# Mutations at the interface of a minibinder with the thioesterase YigI

A site that combines an exposed strand edge with a largely nonpolar patch poses two chemical problems at once. The strand's backbone needs hydrogen-bond partners in the correct register, while the neighbouring surface needs side chains shaped to cover it. The bacterial medium/long-chain acyl-CoA thioesterase YigI presents such a site, approached here with a 63-residue minibinder. All structures and outcomes below come from computational prediction, and none has been tested experimentally.

Target sequence: MDVGIVLKGCGPGWCETTLALQPRHLQQDAVVHAGVLGTMADHTAGGAGMTLMGAQEYVLTVEYKINLLRPATGSALFCRAEVLKPGSAVTVCESMVYAGSDAGGKLVAKATVTLAVMKKTG

Starting binder: GVRVVYEGSDEADRRAAEELRAAARALERGEITQEEFLELFLEAWRYVRRSSSDSRLYVEIDN

Here is the predicted structure of the unmutated complex.
Amino acid sequence: MDVGIVLKGCGPGWCETTLALQPRHLQQDAVVHAGVLGTMADHTAGGAGMTLMGAQEYVLTVEYKINLLRPATGSALFCRAEVLKPGSAVTVCESMVYAGSDAGGKLVAKATVTLAVMKKTG
Amino acid sequence: GVRVVYEGSDEADRRAAEELRAAARALERGEITQEEFLELFLEAWRYVRRSSSDSRLYVEIDN
């Protein structure tokens, strides 16, 4: 099933995404599933990391830790991820997830995402 | 819509940014994947940053 995360913007070392909330994203109380928040944070961090890769490189998530700060409700989520530390083997990012269409909404989750820098075969 | 912002110094940088704008429109229309778009962004950014330490490139997509 497609989660529905959509790219809103990117630049060197950052990425922003949105998600229009649908019933499939919600648990019984119209609160967004924690897994959806995690997927959004991870996906957006991967985008941020990719903007700094070399021509023969890509990223894969090794791990992330997420803090669920507030119940996420409403019609949309917005996520901004930034690279905190680029590296030749590992890149570390931070994702901030907001309820709403931009960072003006409530911060509902924060994740630190560790990406492995992978080499394309050649 | 799509907005591509760049601060580059030559015609080749302008062309790279224009190609990225076209790619962003294709992404918006569902003609390429986000993974494919990010690869194109990376190619454009590597190219543009070679022209100046002050070069900038970013994309905004208004869904």
């Amino acid at each position: 099933m497609d989660v529905g995360i959509v790219l809103k913007g990117c630049g060197p070392g950052w990425c922003e995404t949105t998600l229009a909330l649908q019933p499939r994203h919600l648990q019984q109380d119209a609160v967004v599933h924690a897994g959806v928040l995690g997927t959004m944070a991870d996906h957006t961090a991967g985008g941020a990391g990719m903007t700094l890769m070399g021509a023969q490189e890509y990223v894969l998530t090794v791990e992330y830790k997420i803090n669920l700060l507030r119940p996420a409700t409403g019609s949309a989520l917005f996520c901004r991820a930034e690279v905190l530390k680029p590296g030749s083997a590992v890149t570390v990012c931070e994702s901030m997830v907001y309820a709403g269409s931009d960072a003006g909404g409530k911060l509902v989750a924060k994740a630190t995402v560790t990406l492995a820098v992978m080499k394309k075969t050649g | 819509g799509v907005r591509v912002v760049y601060e580059g110094s030559d015609e080749a940088d302008r062309r790279a940014a224009e190609e990225l704008r076209a790619a962003a429109r294709a992404l918006e229309r569902g003609e390429i994947t986000q993974e494919e778009f990010l690869e194109l962004f990376l190619e454009a950014w590597r190219y543009v940053r070679r022209s100046s330490s002050d070069s900038r490139l970013y994309v905004e997509i208004d869904n």

Initially, the binder's second strand pairs with the target, V59 forming backbone hydrogen bonds with target C10 and I61 with target K8. Its second helix runs from target L7, past C10 and P12, to the stretch from M50 to A55. Each trial mutates the best binder so far, called the parent.

## Trial 1: L57->Y and E60->Y

Both mutations fall in the second strand, where L57 grazes target G11 and P12, and E60 grazes target K8 and G9. With both in place, the parent is predicted to be much the better binder. The variant has no reliable placement on the target. Either tyrosine could be responsible, and both are discarded.

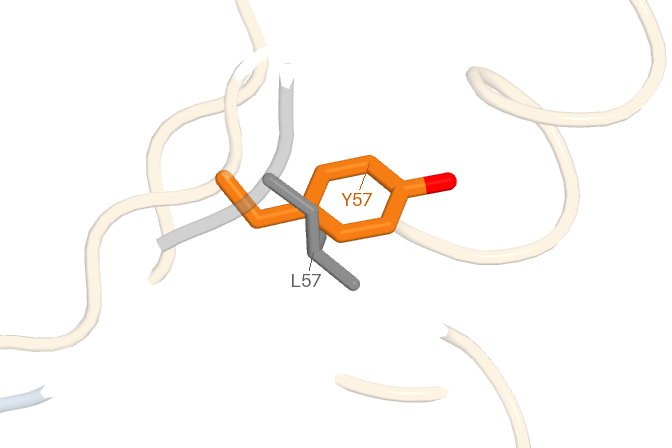
Binder L57->Y, with the old side chain in gray and the new in orange; target residues, blue in the close-ups, are too distant to appear here. Dashes in these pictures mark polar contacts in a single prediction; the text goes by what most predictions agree on, which may be fewer bonds.

## Trial 2: L38->M

L38, in the second helix, only brushes target C10, G47 and M50. The binder with L38->M is a stronger predicted hit than the parent. M38 packs against target C10, plausibly because an unbranched, flexible side chain reaches it more easily. Elsewhere, binder W45 and R49 gain hydrogen bonds to the backbone of target T51, and Q34 meets target V6. Binder L27 and F37 leave target L7, and F41 leaves target T51, so the benefit may reflect a broader resettling. This variant becomes the parent.

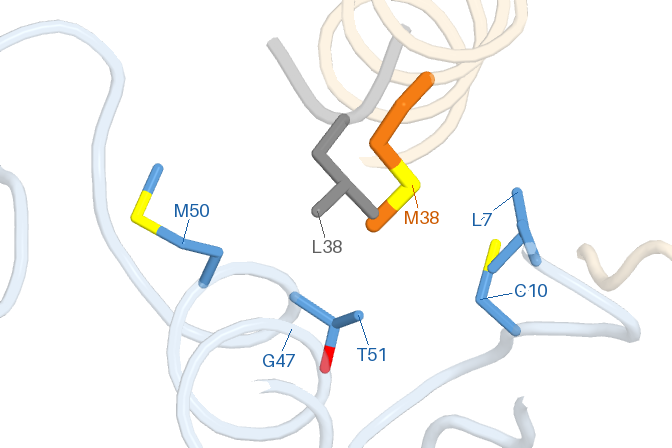
Binder L38->M beside target L7, C10, G47, M50 and T51.

## Trial 3: V59->E

V59 rests against target G9 and C10 and pairs with the C10 backbone. Versus the parent, V59->E is predicted to bind far worse. No dependable complex emerges, probably because a carboxylate is costly to bury against this nonpolar strand surface. Valine stays.

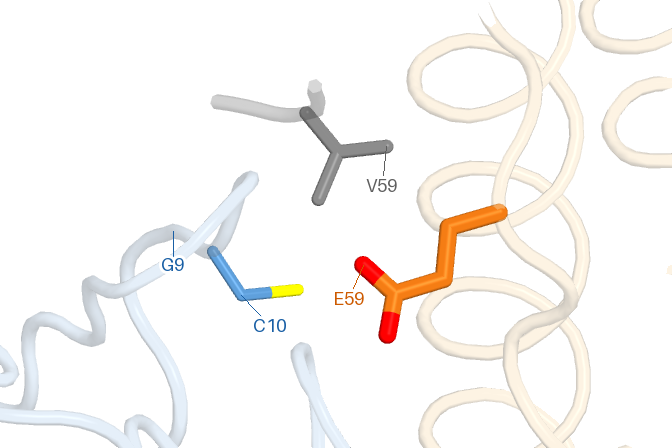
Binder V59->E, overlaid on the parent's pose, with target G9 and C10.

## Trial 4: L57->V and V59->R

L57 lies lightly against target G11 and P12, while V59 covers target G9 and C10. After these mutations, the binder is expected to hold the target much more loosely than the parent does. Its position becomes uncertain. Together with trial 3, this suggests that position 59 tolerates neither charge, although L57->V may contribute. Neither mutation is kept.

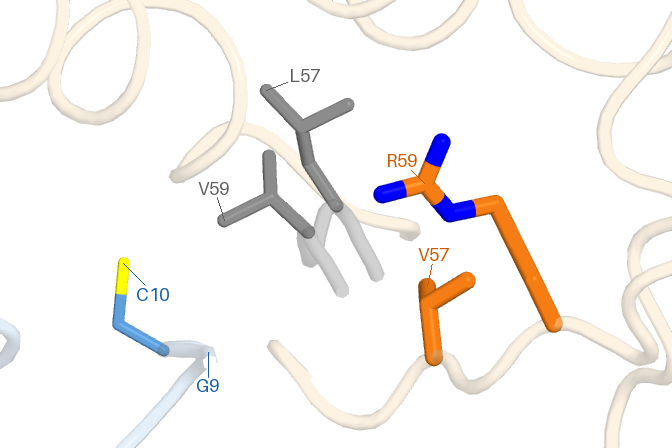
Binder V59->R and L57->V, overlaid on the parent's pose, with target G9 and C10.

## Trial 5: M38->L and E60->F

M38 packs against target C10, and E60 skims target K8 and G9. For this variant, predicted affinity declines steeply. F60 reaches target W14, but the restored leucine merely brushes target L7 and C10. Undoing the gain of trial 2 probably accounts for some of the loss, leaving the phenylalanine's own effect unresolved. The parent is retained.

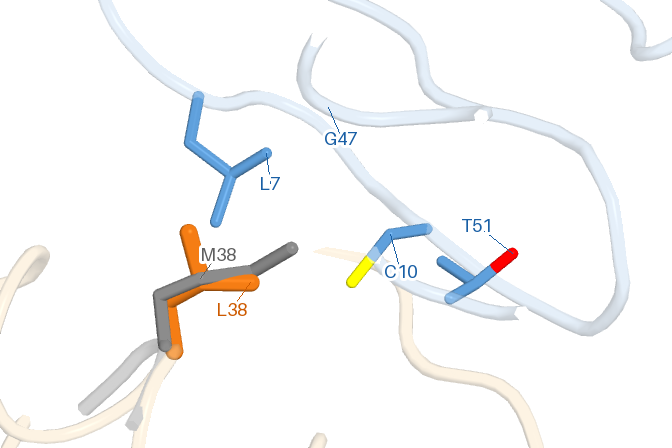
Binder M38->L near target L7, C10, G47 and T51.

## Trial 6: W45->F

W45, in the second helix, lies against target P12 and hydrogen-bonds to the backbone of target T51. If W45->F goes ahead, the parent is predicted to remain the better binder by a wide margin. No convincing pose is found. Phenylalanine lacks the indole's hydrogen-bond donor, but its rigid ring may also fit poorly here, so the cause is uncertain. The mutation is dropped.

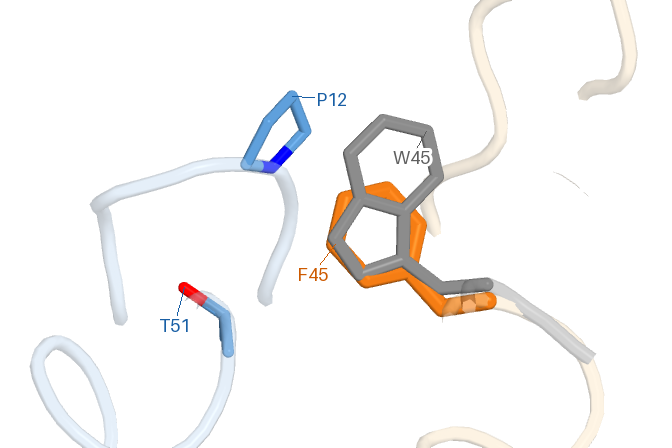
Binder W45->F with target P12 and T51.

## Trial 7: L57->P

L57 makes only glancing contact with target G11 and P12. The binder with L57->P is a far weaker predicted hit than the parent. It cannot be placed with confidence. Proline removes a backbone NH and restricts the chain, which may distort the pairing strand. Leucine is kept; every variant replacing it fares badly, so it may support the binder's own fold.

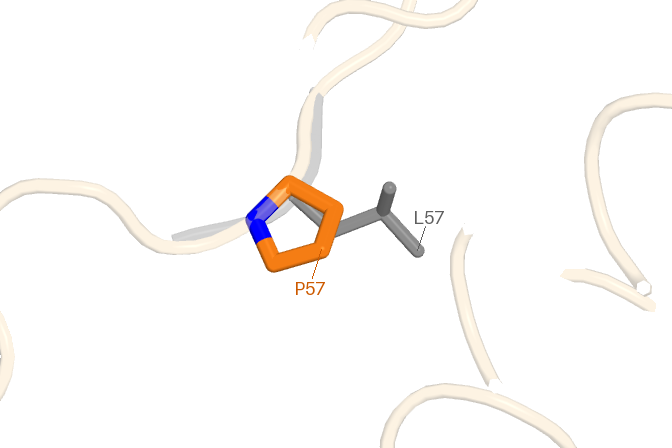
Binder L57->P, with no target residue near enough to be drawn.

## Trial 8: L42->F

L42 projects from the second helix onto target M50 and T51. Versus the parent, L42->F is computed to bind much worse. The modelled complex is unreliable, perhaps because the larger, flat ring cannot sit where leucine meets the target helix. The parent stands.

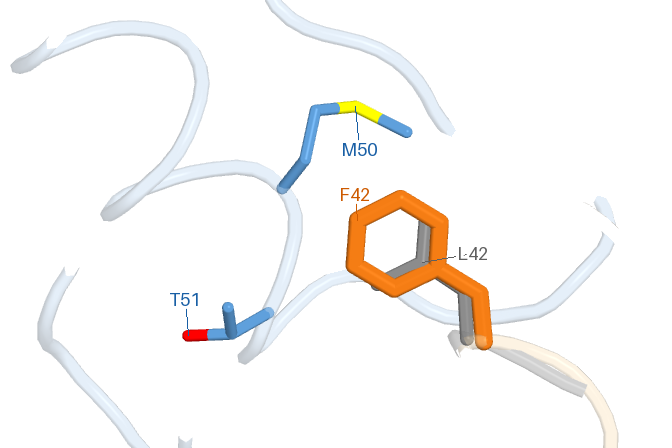
Binder L42->F against target M50 and T51.

## Trial 9: R56->L

R56, in the loop preceding the second strand, has marginal contact with target P12. After R56->L, the binder is expected to hold the target about as tightly as the parent does. L56 packs against P12, while binder Q34 trades its contact with target V6 for a hydrogen bond to the backbone of target I5. Extra nonpolar contact at this edge apparently adds little, and the mutation is not carried forward.

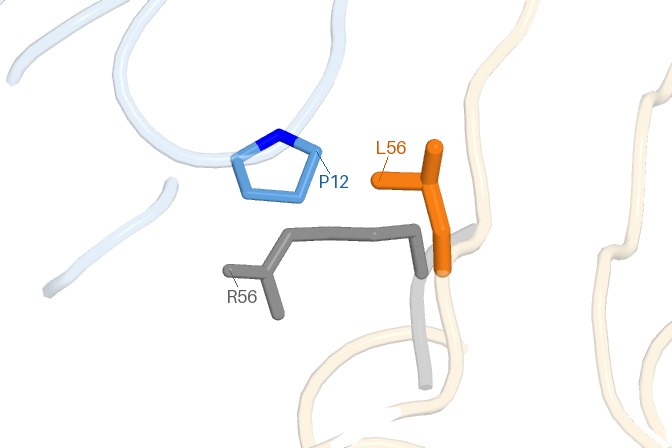
Binder R56->L next to target P12.

## Trial 10: L42->M

The parent's L42 covers target M50 and T51. For the L42->M variant, modelled affinity declines sharply. Methionine touches the same residues, but binder R49 loses its hydrogen bonds to the backbone of target T51 and M53. Since both an aromatic and a flexible replacement fare poorly, leucine's particular shape may help seat the helix. L42 is retained.

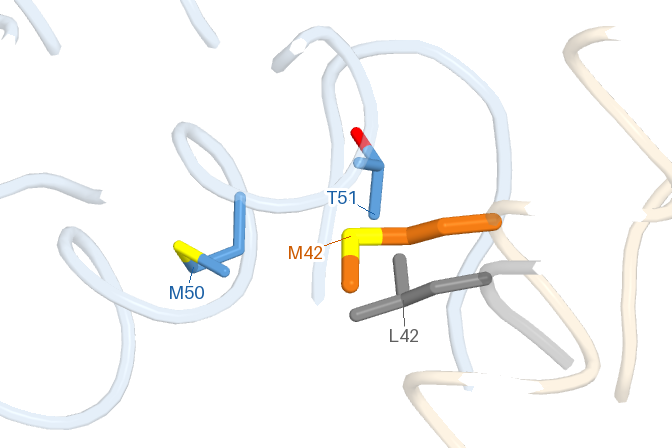
Binder L42->M against target M50 and T51.

## Trial 11: R46->K

R46, in the second helix, lies along target loop residues G54 and A55. With R46->K in place, the parent is predicted to be by far the better binder. The variant finds no well-defined position. Because the charge is conserved, arginine's reach or flat guanidinium group may be what matters, though the contacts do not settle this. Arginine stays.

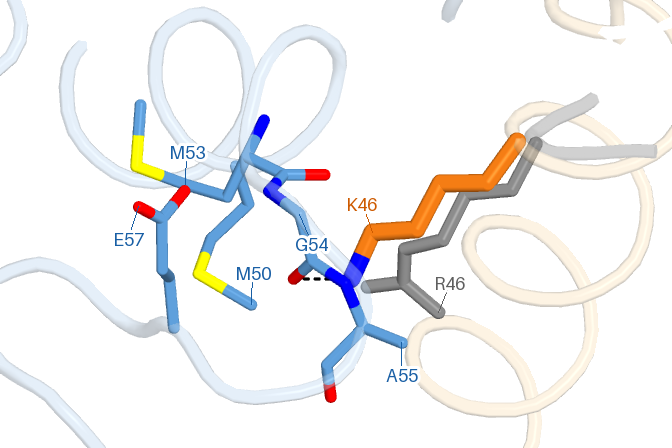
Binder R46->K near target M50, M53, G54, A55 and E57.

## Trial 12: Y58->L

Y58, in the second strand, rests on target W14. The binder with Y58->L is a weaker predicted hit than the parent. Leucine still touches W14, but binder F41 loses contact with target G11. An aromatic ring probably covers the indole better than a smaller aliphatic group does, and tyrosine is kept.

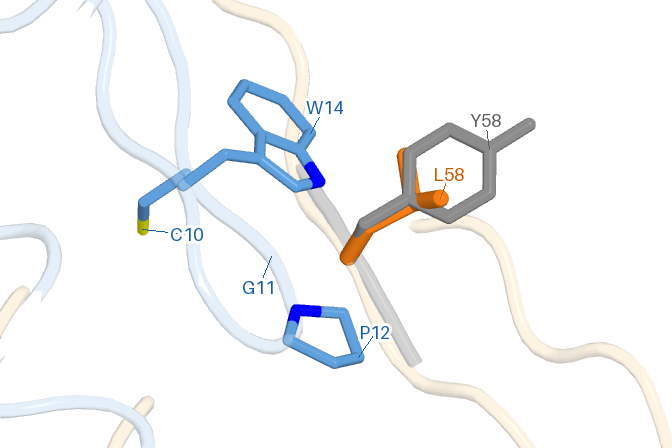
Binder Y58->L with target C10, G11, P12 and W14.

## Trial 13: R49->E

R49 packs against target L52 and hydrogen-bonds to the backbone of target T51, L52 and M53, where a helix ends. Versus the parent, R49->E is predicted to bind far worse. No trustworthy pose remains. The carbonyls exposed at a helix's C-terminal end favor donors and positive charge, so a carboxylate is probably repelled. The mutation is discarded.

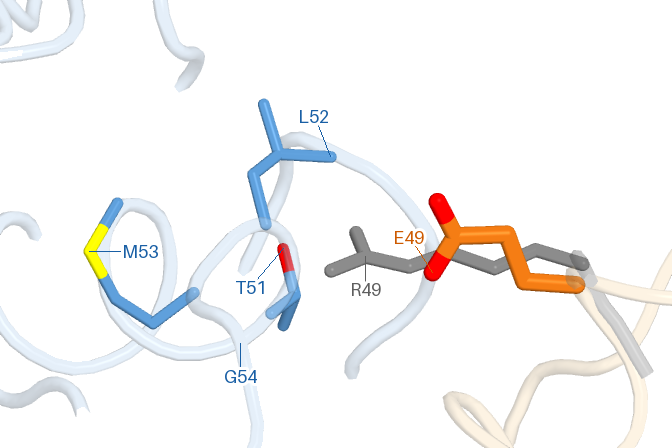
Binder R49->E beside target T51, L52, M53 and G54.

## Trial 14: F41->M and V59->L

Helix residue F41 covers target C10 and G11, while strand residue V59 covers target G9 and C10. After both mutations, the modelled hold on the target is much looser than the parent's. Both new residues touch C10 and the backbone pairing survives, but their glycine contacts disappear. Binder W45 now reaches target C10 and G11, M38 leaves C10, and Q34 loses target V6 and L7. Losing the ring, the strand-favoring β-branch, or both may disturb this cluster. Neither mutation is adopted.

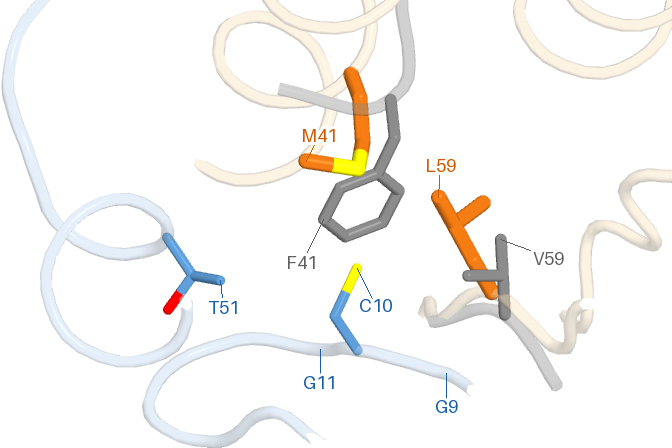
Binder V59->L and F41->M around target G9, C10, G11 and T51.

## Trial 15: R49->Y and Y58->F

R49 engages the target backbone from T51 to M53, and Y58 leans on target W14. For this variant, predicted affinity declines greatly. Its placement is unresolved. Tyrosine probably cannot reproduce arginine's charged contact with the helix end, although the hydroxyl lost at position 58 may also matter. The parent is unchanged.

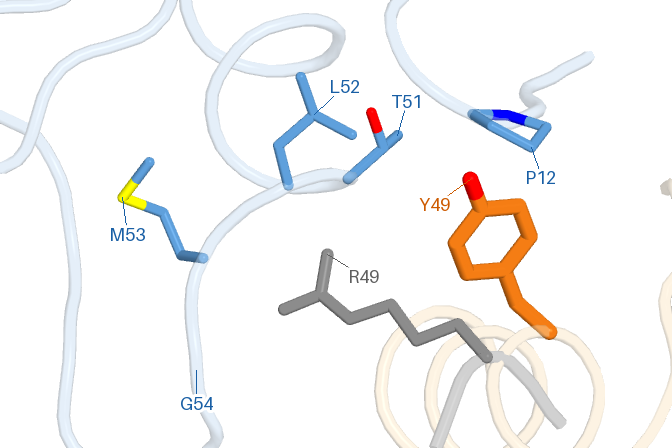
Binder R49->Y near target P12, T51, L52, M53 and G54.

## Trial 16: R49->V

In the parent, R49 both lies against target L52 and bonds to the surrounding backbone. If R49->V goes ahead, the parent is expected to remain much the better binder. Again no credible complex forms. Valine adds neither negative charge nor bulk, so the shared problem at this position is probably the loss of arginine's long, positive side chain. R49 stays.

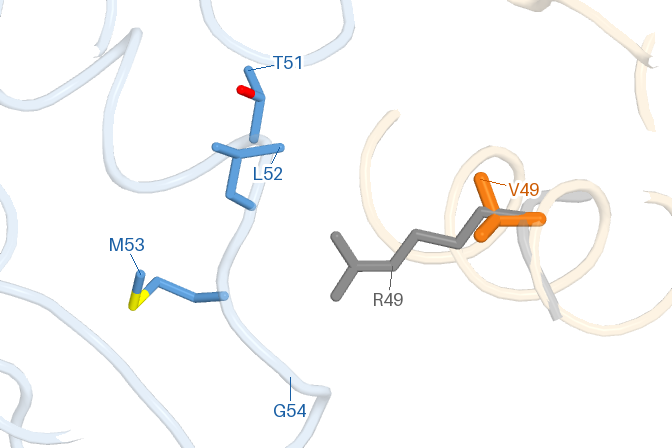
Binder R49->V beside target T51, L52, M53 and G54.

## Trial 17: E60->R

E60 makes scant contact with target K8 and G9. The binder with E60->R is a stronger predicted hit than the parent. R60 packs against target W14 and forms a salt bridge with target E16, while binder Q34 gains a hydrogen bond to the backbone of target I5. Pairing with E16 apparently outweighs the nearby like charge of target R80. Phenylalanine also reached W14 in trial 5, but offered no charge. This variant becomes the parent.

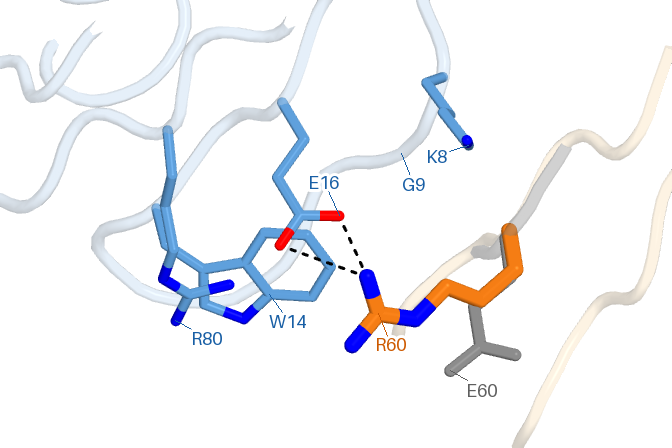
Binder E60->R among target K8, G9, W14, E16 and R80.

## Trial 18: W45->L and V59->I

W45 contacts target P12 and T51 and hydrogen-bonds to the T51 backbone; V59 covers target G9 and C10. Versus the parent, the double mutant is predicted to bind better. L45 keeps the packing without the hydrogen bond, so that bond's loss alone is unlikely to explain trial 6. I59 preserves both packing and backbone pairing with C10 and, unlike leucine, remains β-branched. Binder M38 shifts from target C10 to L7, and Q34 loses its hydrogen bonds to target I5 and L7. The aliphatic pair may fit together better, but neither mutation can be credited alone. Both are kept.

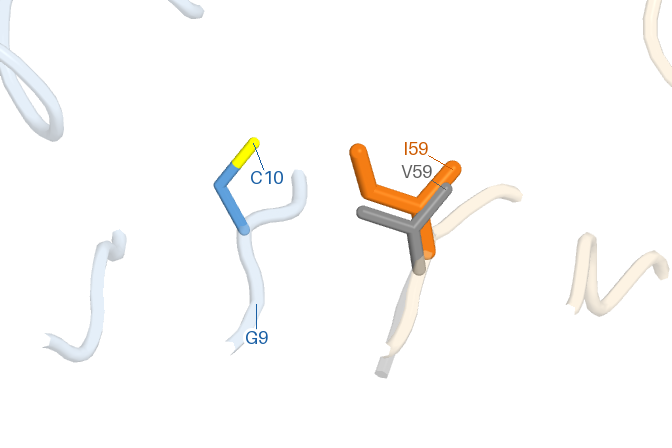
Binder V59->I with target G9 and C10.

## The final design and what the site favors

The best design carries L38->M, W45->L, V59->I and E60->R. It is predicted to bind far better than the starting binder, with a confidently modelled interface.

Final binder: GVRVVYEGSDEADRRAAEELRAAARALERGEITQEEFMELFLEALRYVRRSSSDSRLYIRIDN

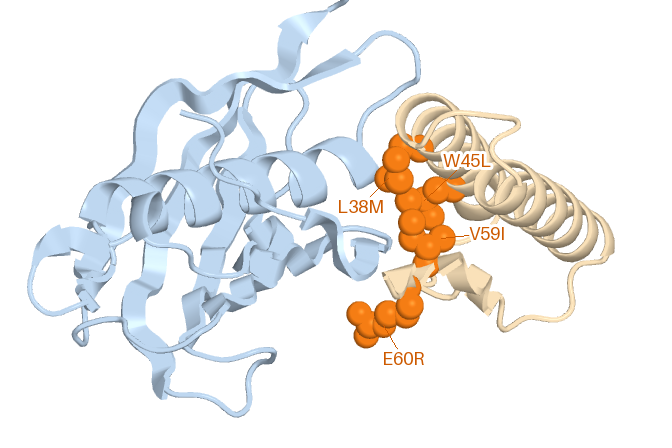
The final complex, with the target in pale blue, the binder in pale orange and side chains that differ from the start as orange spheres.

The predictions favor a binder strand that pairs with target K8 and C10 through positions 61 and 59, with a nonpolar, β-branched residue at 59. Target W14 is best met by Y58 and R60, the latter also pairing with target E16. Along the binder helix, they favor M38 near target L7, F41 on target C10, L42 on target M50 and T51, and L45, tested only alongside I59, on target P12 and T51. Arginine is preferred at 46, against target G54 and A55, and at 49, although the final model retains only R49's packing against target L52.

The predictions disfavor charge at binder position 59, proline at 57, leucine at 58 and the tested replacements of R49. Even the seemingly conservative L42->M, W45->F and R46->K fare badly, suggesting that this site selects for side-chain shape as well as chemical class.